# Swapping residues in a nanobody against a Planctopirus peptidase A2 domain protein

The target is a peptidase A2 domain-containing protein from Planctopirus, and the sequence shown may be just one domain of it.

Target sequence: MKGYINDRLEPVLPVYLLGNDDRSLRVEAIIDTGCTTYLVLDHGVIQELGLSPIGTGQYLTADGSLAIGDIFQVDVVTEFGRATVEAYGGGTTTLIGMALLAGFSLRMNIFAGGEVVLEALEDI

Its site spreads over strands, loops and a bit of helix. The strands contribute Ile71, Gln73, Val76, Glu86 and Tyr88, the loops Tyr38, Thr78, Phe80 and the chain's far end, and the helix Leu100.

The binder is a 116-residue nanobody, numbered sequentially rather than by an antibody scheme.

Starting design: EVKLVESGGGLVQPGGSLRLSCAASGSVFLLVPTGWYRQTPGKQRDLVADIFPLGTTNYGDSVKGRFTISRDNTKNTVYLQMNSLKPEDTAVYYCYGRRPFRPPYWGQGTQVTVSS

Backbone model:
């Protein structure tokens, strides 16, 4: 999988999300290596995909404070296939957590327009 | 390396109960859906139940209402409570850890036999 470093030095990975009623959306998601969940969905993405909460949960933010958010179930599509994952709702940016990328190496050239590369690891 | 260790299988009469356990080593337990498939000889593995890290559960149609999956993050363990067991529940039960875009991890399986 390939992405890029944006002008704010954020690692972008484009992904397709599938929601209710055959809704789909291409999202320029930000990889957040400090996030150990699967996905955090911004409010606009939740509405566009027609997602309903399946519960609530707590998670730690980057500053160590507890946040409470709705939990959603969503399908993520990449060149490696389709996967159903849990996601927290909230914020203004869709974030990719480390759990989504389990079993990949991540390489980044950290400058604006730099390459972001995810390669599948062997299980040996 | 990731290891999944099943326990709790055995022989039980119809209408009985069993509790399966799957203990996981390493951090994969916290990052992936964990659950159970079952297989009878000559058949494909069928989903029994899984549980996502935040607690979302899914069940196969034939076990809904009879089986309950749960997880204990302090012990890195997933449990399958099997109630009202029927002869058709006889199978090898495999614990698995699902990665979103990588092959799952599999346990070695535990035999469950339901017979008079």
């Amino acid at each position: 999988m390939k992405g890029y470093i944006n002008d704010r030095l954020e690692p972008v990975l484009p992904v397709y999300l599938l929601g209710n009623d055959d809704r789909s959306l291409r999202v320029e998601a930000i990889i957040d290596t400090g996030c150990t969940t699967y996905l955090v969905l911004d409010h606009g993405v939740i509405q566009e995909l027609g997602l309903s909460p399946i519960g609530t949960g707590q998670y730690l933010t980057a500053d160590g404070s507890l946040a409470i958010g709705d939990i959603f179930q969503v399908d993520v599509v990449t060149e490696f296939g389709r996967a159903t994952v849990e996601a927290y709702g909230g914020g203004t940016t869709t974030l990719i957590g480390m759990a989504l990328l389990a079993g990949f190496s991540l390489r980044m050239n950290i400058f604006a327009g730099g390459e972001v590369v995810l390669e599948a690891l062997e299980d040996i | 390396e990731v290891k999944l260790v099943e326990s709790g299988g055995g022989l039980v009469q119809p209408g009985g109960s069993l509790r399966l356990s799957c203990a996981a080593s390493g951090s994969v337990f916290l990052l992936v859906p964990t659950g159970w498939y079952r297989q009878t000889p000559g058949k494909q593995r069928d989903l029994v139940a899984d549980i996502f890290p935040l607690g979302t559960t899914n069940y196969g149609d034939s076990v809904k209402g009879r089986f309950t999956i749960s997880r204990d993050n302090t012990k890195n363990t997933v449990y399958l409570q099997m109630n009202s067991l029927k002869p058709e529940d006889t199978a090898v039960y495999y614990c698995y850890g699902r990665r979103p875009f990588r092959p799952p991890y599999w346990g070695q399986g535990t035999q469950v036999t339901v017979s008079s």

Every structure and binding effect here is a computed prediction, not a measurement. Each step applies its swaps to the parent, the best design so far, and is compared with it.

## L31V+F101L

What happens when Leu31 in CDR1 becomes valine and Phe101 in CDR3 becomes leucine? The pair is predicted to leave the complex about as stable, and the parent stays. Leu31 lies on target Ala99 and makes a backbone hydrogen bond to target Tyr38; valine holds neither. Phe101 fills a largely hydrophobic pocket, where leucine still reaches the target's Thr78, Leu100 and Phe104 but loses Val76, Phe80, Gly81 and Ala83. The contacts do not explain why this costs so little.

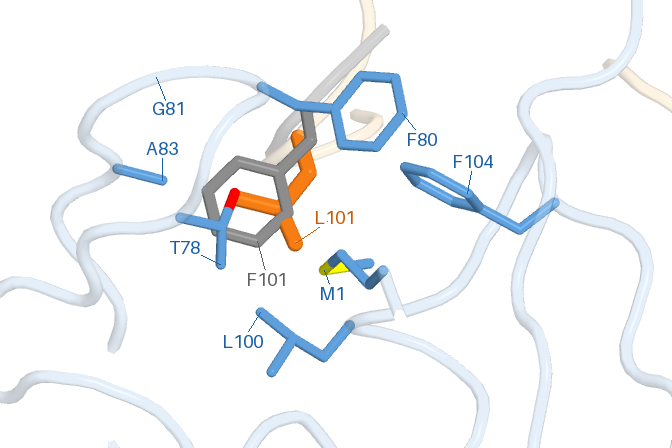
F101L among target Thr78, Phe80, Leu100 and Phe104, with the old side chain gray, the new one orange and target residues blue. Dashes in these pictures mark polar contacts in a single prediction; some don't hold up in repeat predictions, and the text doesn't count them.

## T56Y+F101H

How does the complex respond to tyrosine at CDR2 position 56 and histidine at 101? These swaps are predicted to destabilize it greatly and are dropped. Thr56 packs against target Ile54 and hydrogen-bonds to target Glu86, but the variant has no reliable pose to compare. Tyrosine may be too bulky here, or histidine too polar for the pocket.

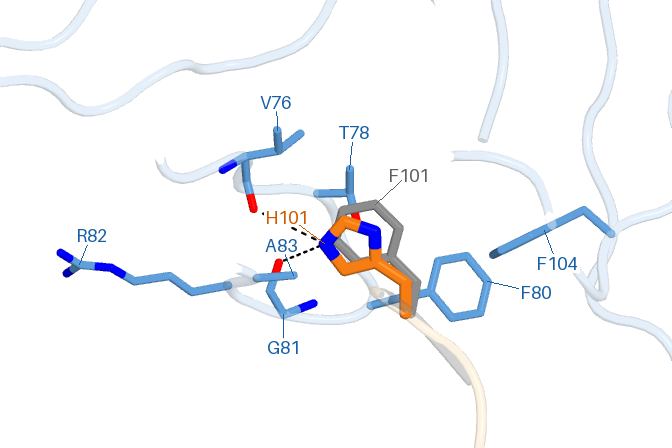
F101H with target Val76, Thr78, Phe80 and Phe104.

## T56H+F101I

What about histidine at 56 and isoleucine at 101? A large destabilization is predicted, so the parent remains. Again the binder cannot be placed with confidence. Both this step and the previous one exchange a small hydroxyl-bearing residue for a ring, which casts suspicion on position 56 without clearing 101.

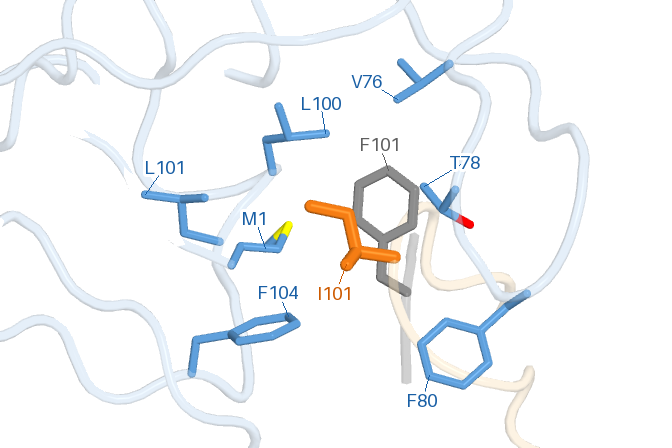
F101I with target Val76, Phe80, Leu100 and Phe104.

## F52L+L54N

What follows when CDR2's Phe52 becomes leucine and Leu54 asparagine? The pair is predicted to destabilize the complex and is set aside. Phe52 covers target Thr84, Val85 and Glu86, whereas leucine only grazes Glu86. Leu54 rests on target Ile71, Glu86 and Tyr88; asparagine finds no lasting partner. Binder Thr56 also loses a hydrogen bond to target Glu86. Smaller or more polar side chains probably cover these strands less well.

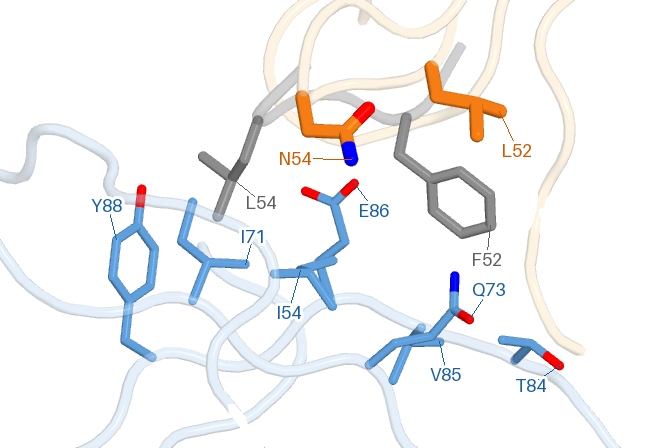
F52L+L54N with target Ile71, Thr84, Val85, Glu86 and Tyr88.

## F52Y+P100V

And with tyrosine at 52 and valine for CDR3's Pro100? The prediction is a strongly destabilized complex, and the parent stands. Pro100 sits against target Tyr38 and Leu100, but no trustworthy pose shows what either new residue does. The added hydroxyl might fit poorly, or the loop might miss proline's rigidity.

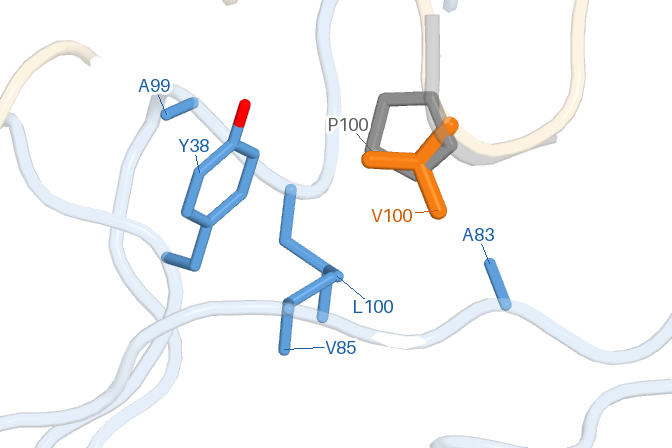
P100V with target Tyr38, Val85 and Leu100.

## L31P+F101L

What does proline at 31 do alongside leucine at 101? Predicted stability is essentially unchanged, so nothing carries forward. Pro31 gives up leucine's contacts with target Tyr38 and Ala99 and merely brushes target Thr36. Leu101 keeps its partial hold on the pocket.

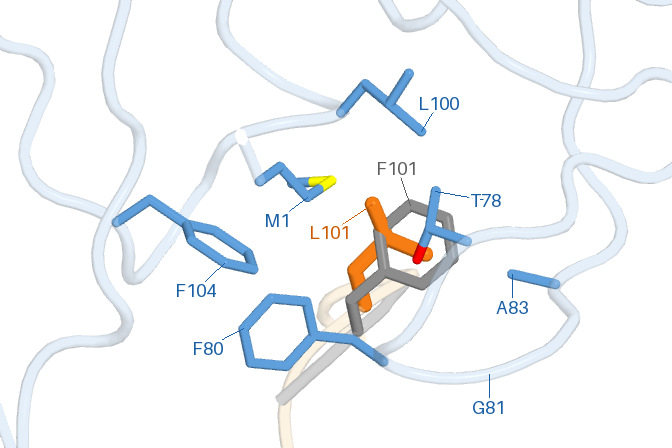
F101L with target Thr78, Phe80, Leu100 and Phe104.

## L31M+F101L

How does methionine at 31 fare with the same leucine? It is predicted neither to stabilize nor to destabilize the complex appreciably, and the parent is kept. Met31 has no persistent contact, and Leu101 sits as before. Binder Tyr105 gains target Asp123 while Pro33 leaves target Tyr38. With such different residues giving similar outcomes, position 31 seems tolerant.

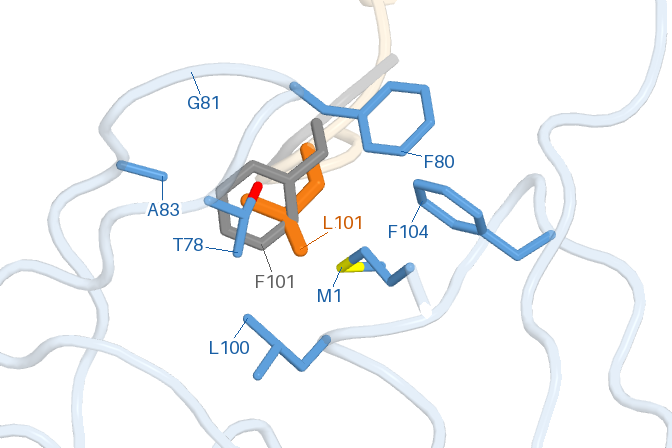
F101L beside target Thr78, Ala83, Leu100 and Phe104.

## P53S+P100V

What if Pro53 in CDR2 becomes serine and Pro100 valine? Together they are predicted to destabilize the complex, and both are discarded. Ser53 still touches target Tyr38, and Val100 adds target Val85 to proline's contacts. However, binder Leu31 and Pro33 lose their hold on target Tyr38, and Phe52 leaves target Val85. Removing the prolines may loosen the loops.

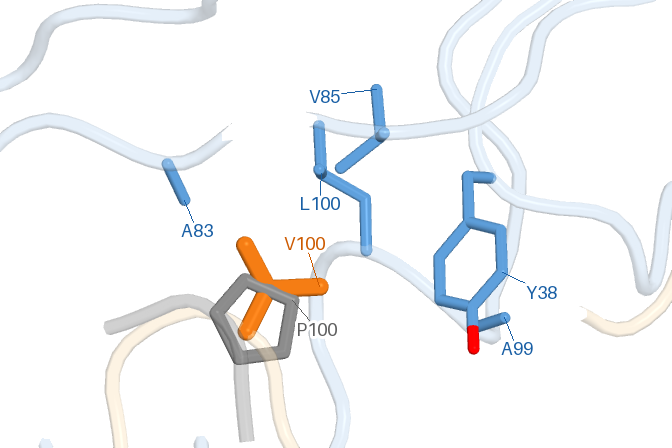
P100V beside target Tyr38, Val85 and Leu100.

## L54H+N58H

What do histidines at CDR2 positions 54 and 58 bring? Little change in stability is predicted, and the parent stays. His54 trades leucine's packing for a hydrogen bond to target Tyr88. Asn58 only skims target Gln73, while His58 bonds to target Glu86, as Thr56 loses a bond to that residue. Gains and losses plausibly cancel.

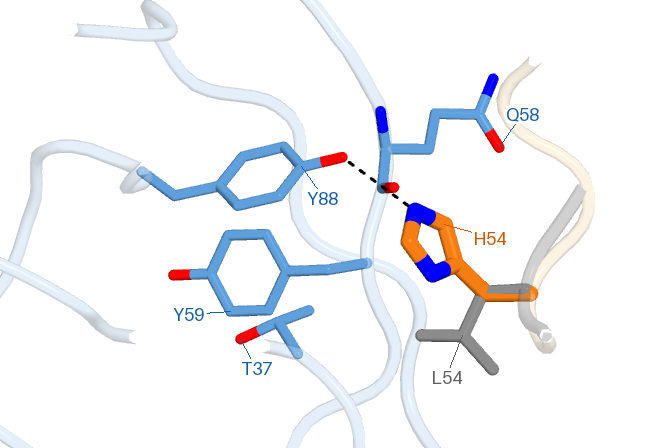
L54H with target Thr37, Gln58, Tyr59 and Tyr88, the old binder laid onto the new pose.

## V32S+P53T

What comes of serine for CDR1's Val32 and threonine for Pro53? The swaps are predicted to stabilize the complex, and this design becomes the parent. Ser32 settles against target Tyr38, which valine hardly reaches. Position 53 exchanges its packing on that tyrosine for a backbone hydrogen bond to target Glu86, plausibly because threonine has the amide hydrogen that proline lacks. Binder Phe29 gains target Ala102, although Leu31 and Pro33 lose their Tyr38 contacts.

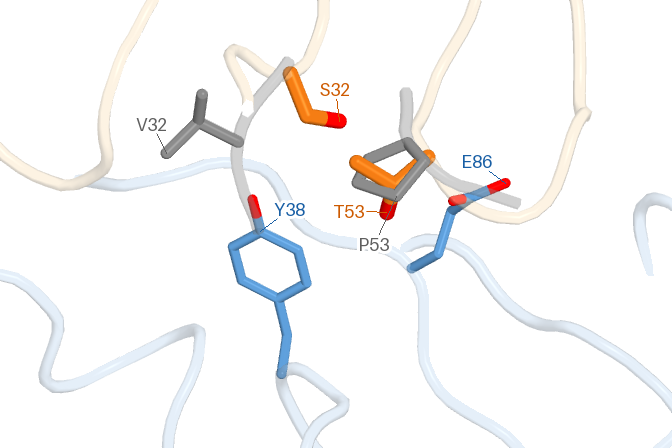
V32S+P53T with target Tyr38 and Glu86.

## S32K+P100I

How do lysine at 32 and isoleucine at 100 compare? They are predicted to destabilize the complex severely and are not kept. The long, charged Lys32 loses serine's contact with target Tyr38. Ile100 adds target Val85, and binder Arg99 and Arg102 gain packing, but Phe29, Phe52 and Thr56 all lose some. Extra contact in CDR3 apparently does not offset losses in the other loops.

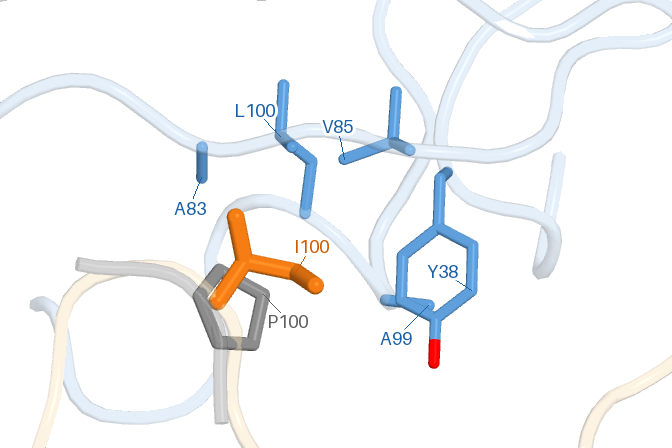
P100I with target Tyr38, Val85 and Leu100.

## F29Y+G55F

What happens with tyrosine for CDR1's Phe29 and phenylalanine for CDR2's Gly55? Predicted stability holds roughly level, and the parent is retained. Phe29 lies on target Ala102, Gly103 and Ile124, while tyrosine just grazes Ala102. Glycine scarcely meets target Glu86; Phe55 bonds to it through the backbone and packs on the target's Gly55, Thr56 and Ile71. One loop may gain what the other loses.

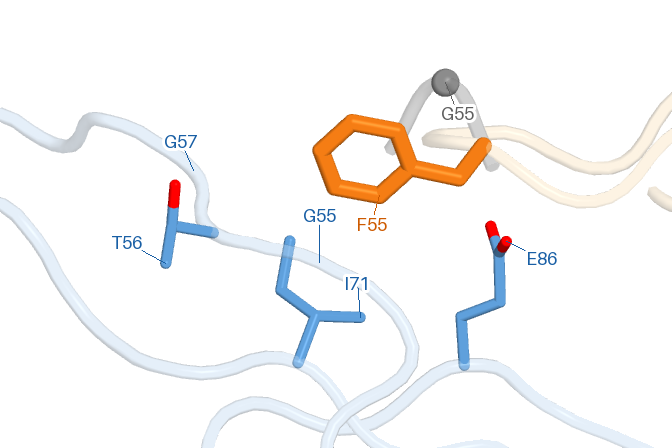
G55F with the target's Gly55, Thr56, Ile71 and Glu86.

## G55R+F101Y

What about arginine at 55 and tyrosine at 101? This pair is predicted to stabilize the complex and passes into the new parent. Tyr101 keeps nearly all of phenylalanine's packing and adds a hydrogen bond to the backbone of target Val76, a natural use for a hydroxyl in a greasy pocket. Arg55 makes a backbone hydrogen bond to target Glu86, with no salt bridge seen, and Thr53 gains another bond to that glutamate. Either swap, or both, could be responsible.

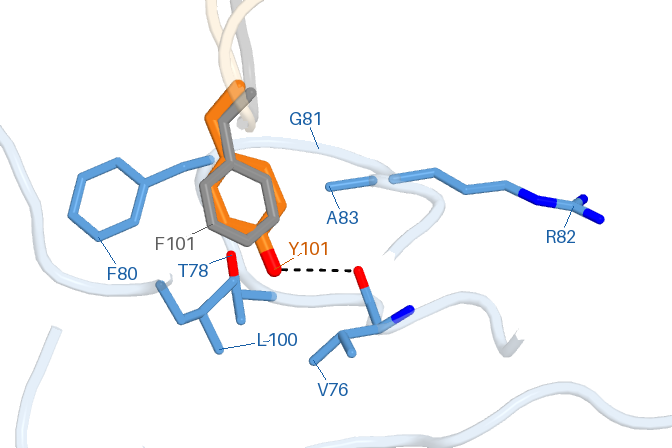
F101Y with target Val76, Thr78, Phe80, Ala83 and Leu100.

## S32V+T56S

What if position 32 returns to valine and Thr56 becomes serine? A sharp destabilization is predicted, so the parent stays. Thr56 now packs on target Ile54, Ile71 and Glu86 and bonds to Gln73 and Glu86; serine maintains none of this. Val32 loses serine's light touch on target Tyr38, and the pose shifts. Threonine's methyl group may help seat its hydroxyl, though the shift blurs the cause.

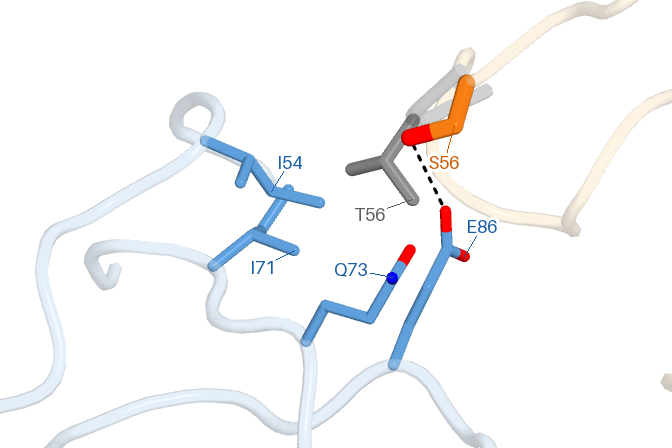
T56S with target Ile54, Ile71, Gln73 and Glu86.

## F29L+S32A

How do leucine at 29 and alanine at 32 fare? They are predicted to destabilize the complex heavily and are dropped. Leu29 loses the ring's packing on target Ala102, Gly103 and Ile124. Ala32, like serine, only brushes target Tyr38. CDR2 also sheds contacts with target Ile71, Gln73 and Glu86, suggesting that changes in CDR1 affect how the whole binder sits.

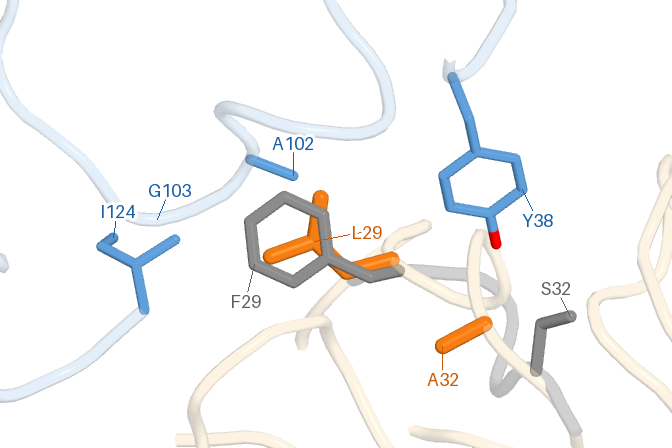
F29L+S32A with target Tyr38, Ala102, Gly103 and Ile124.

## P33A+Y105E

What results from alanine for CDR1's Pro33 and glutamate for CDR3's Tyr105? The complex is predicted to be stabilized, making this the parent. Neither position holds the target before or after, so any effect is presumably indirect. Binder Glu1, in the framework, gains a backbone-to-backbone hydrogen bond with target Ile124, and Leu30 packs on target Ala102 and Ile124. Meanwhile binder Arg99 loses its bond to Ile124, and Pro100 leaves target Tyr38 and Leu100.

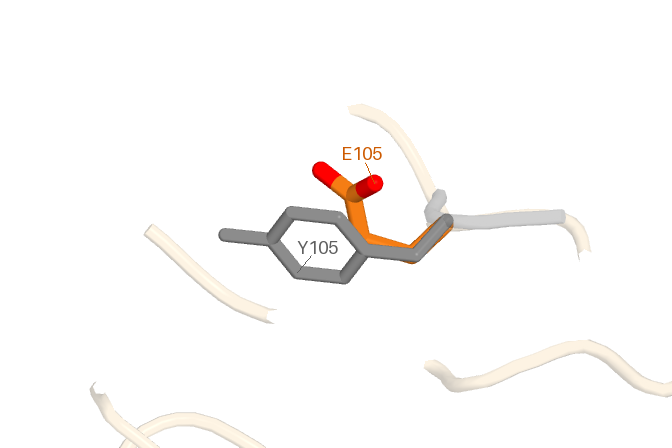
Y105E, with no target residue close enough to be drawn.

## S27P+L54I

What do proline for CDR1's Ser27 and isoleucine for Leu54 do? The swaps are predicted to destabilize the complex greatly, and the parent remains. Ile54 keeps leucine's contacts with target Ile71, Glu86 and Tyr88, and Pro27 loses only a faint touch on target Ile124. Elsewhere, though, hydrogen bonds vanish from binder Glu1, Thr53 and Thr56 to target Ile124, Glu86 and Gln73, respectively. Proline or the branched isoleucine may distort its loop.

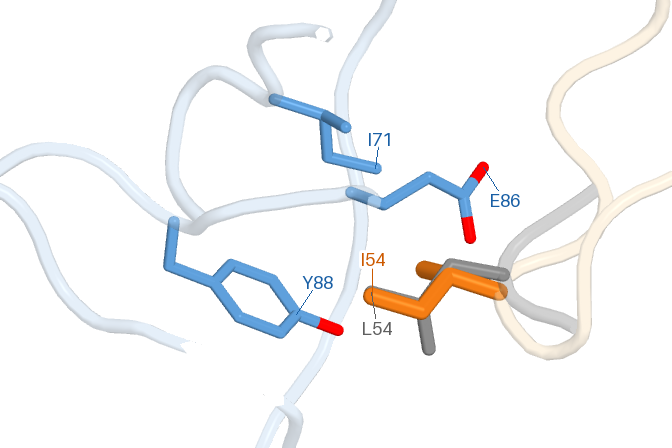
L54I with target Ile71, Glu86 and Tyr88.

## What this target wants from a binder

The best design carries V32S+P33A+P53T+G55R+F101Y+Y105E. It is predicted to form a far more stable complex than the starting design, with a confidently modelled interface.

Final design: EVKLVESGGGLVQPGGSLRLSCAASGSVFLLSATGWYRQTPGKQRDLVADIFTLRTTNYGDSVKGRFTISRDNTKNTVYLQMNSLKPEDTAVYYCYGRRPYRPPEWGQGTQVTVSS

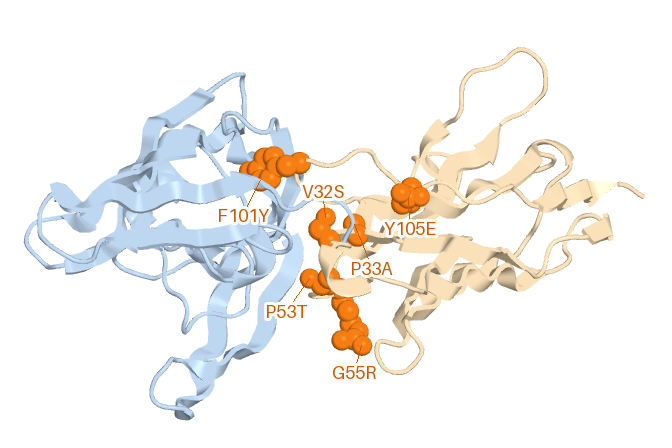
The whole final complex, with the target pale blue, the binder pale orange and side chains that differ from the start as orange spheres.

Because every swap comes paired, the lessons for single positions are inferences. The predictions favor a CDR2 that hydrogen-bonds to target Glu86 and Gln73 while covering the surrounding strands: phenylalanine at 52, threonine at 53 and 56, and leucine at 54. Position 55 accepts large side chains. In CDR3 they favor tyrosine at 101, filling the hydrophobic pocket and bonding to target Val76, with Arg102 holding the backbone of target Gly103 and Leu121.

In CDR1 the predictions favor serine at 32, beside target Tyr38, and an aromatic ring at 29, while position 31 is permissive. Binder Glu1 and Leu30 secure the target's chain end.

The predictions disfavor designs that replace Thr56, Phe52 or Ser32, put proline at 27, or place asparagine or isoleucine at 54. They also disfavor designs with valine or isoleucine in place of the binder's Pro100, even when those residues touch more of the target.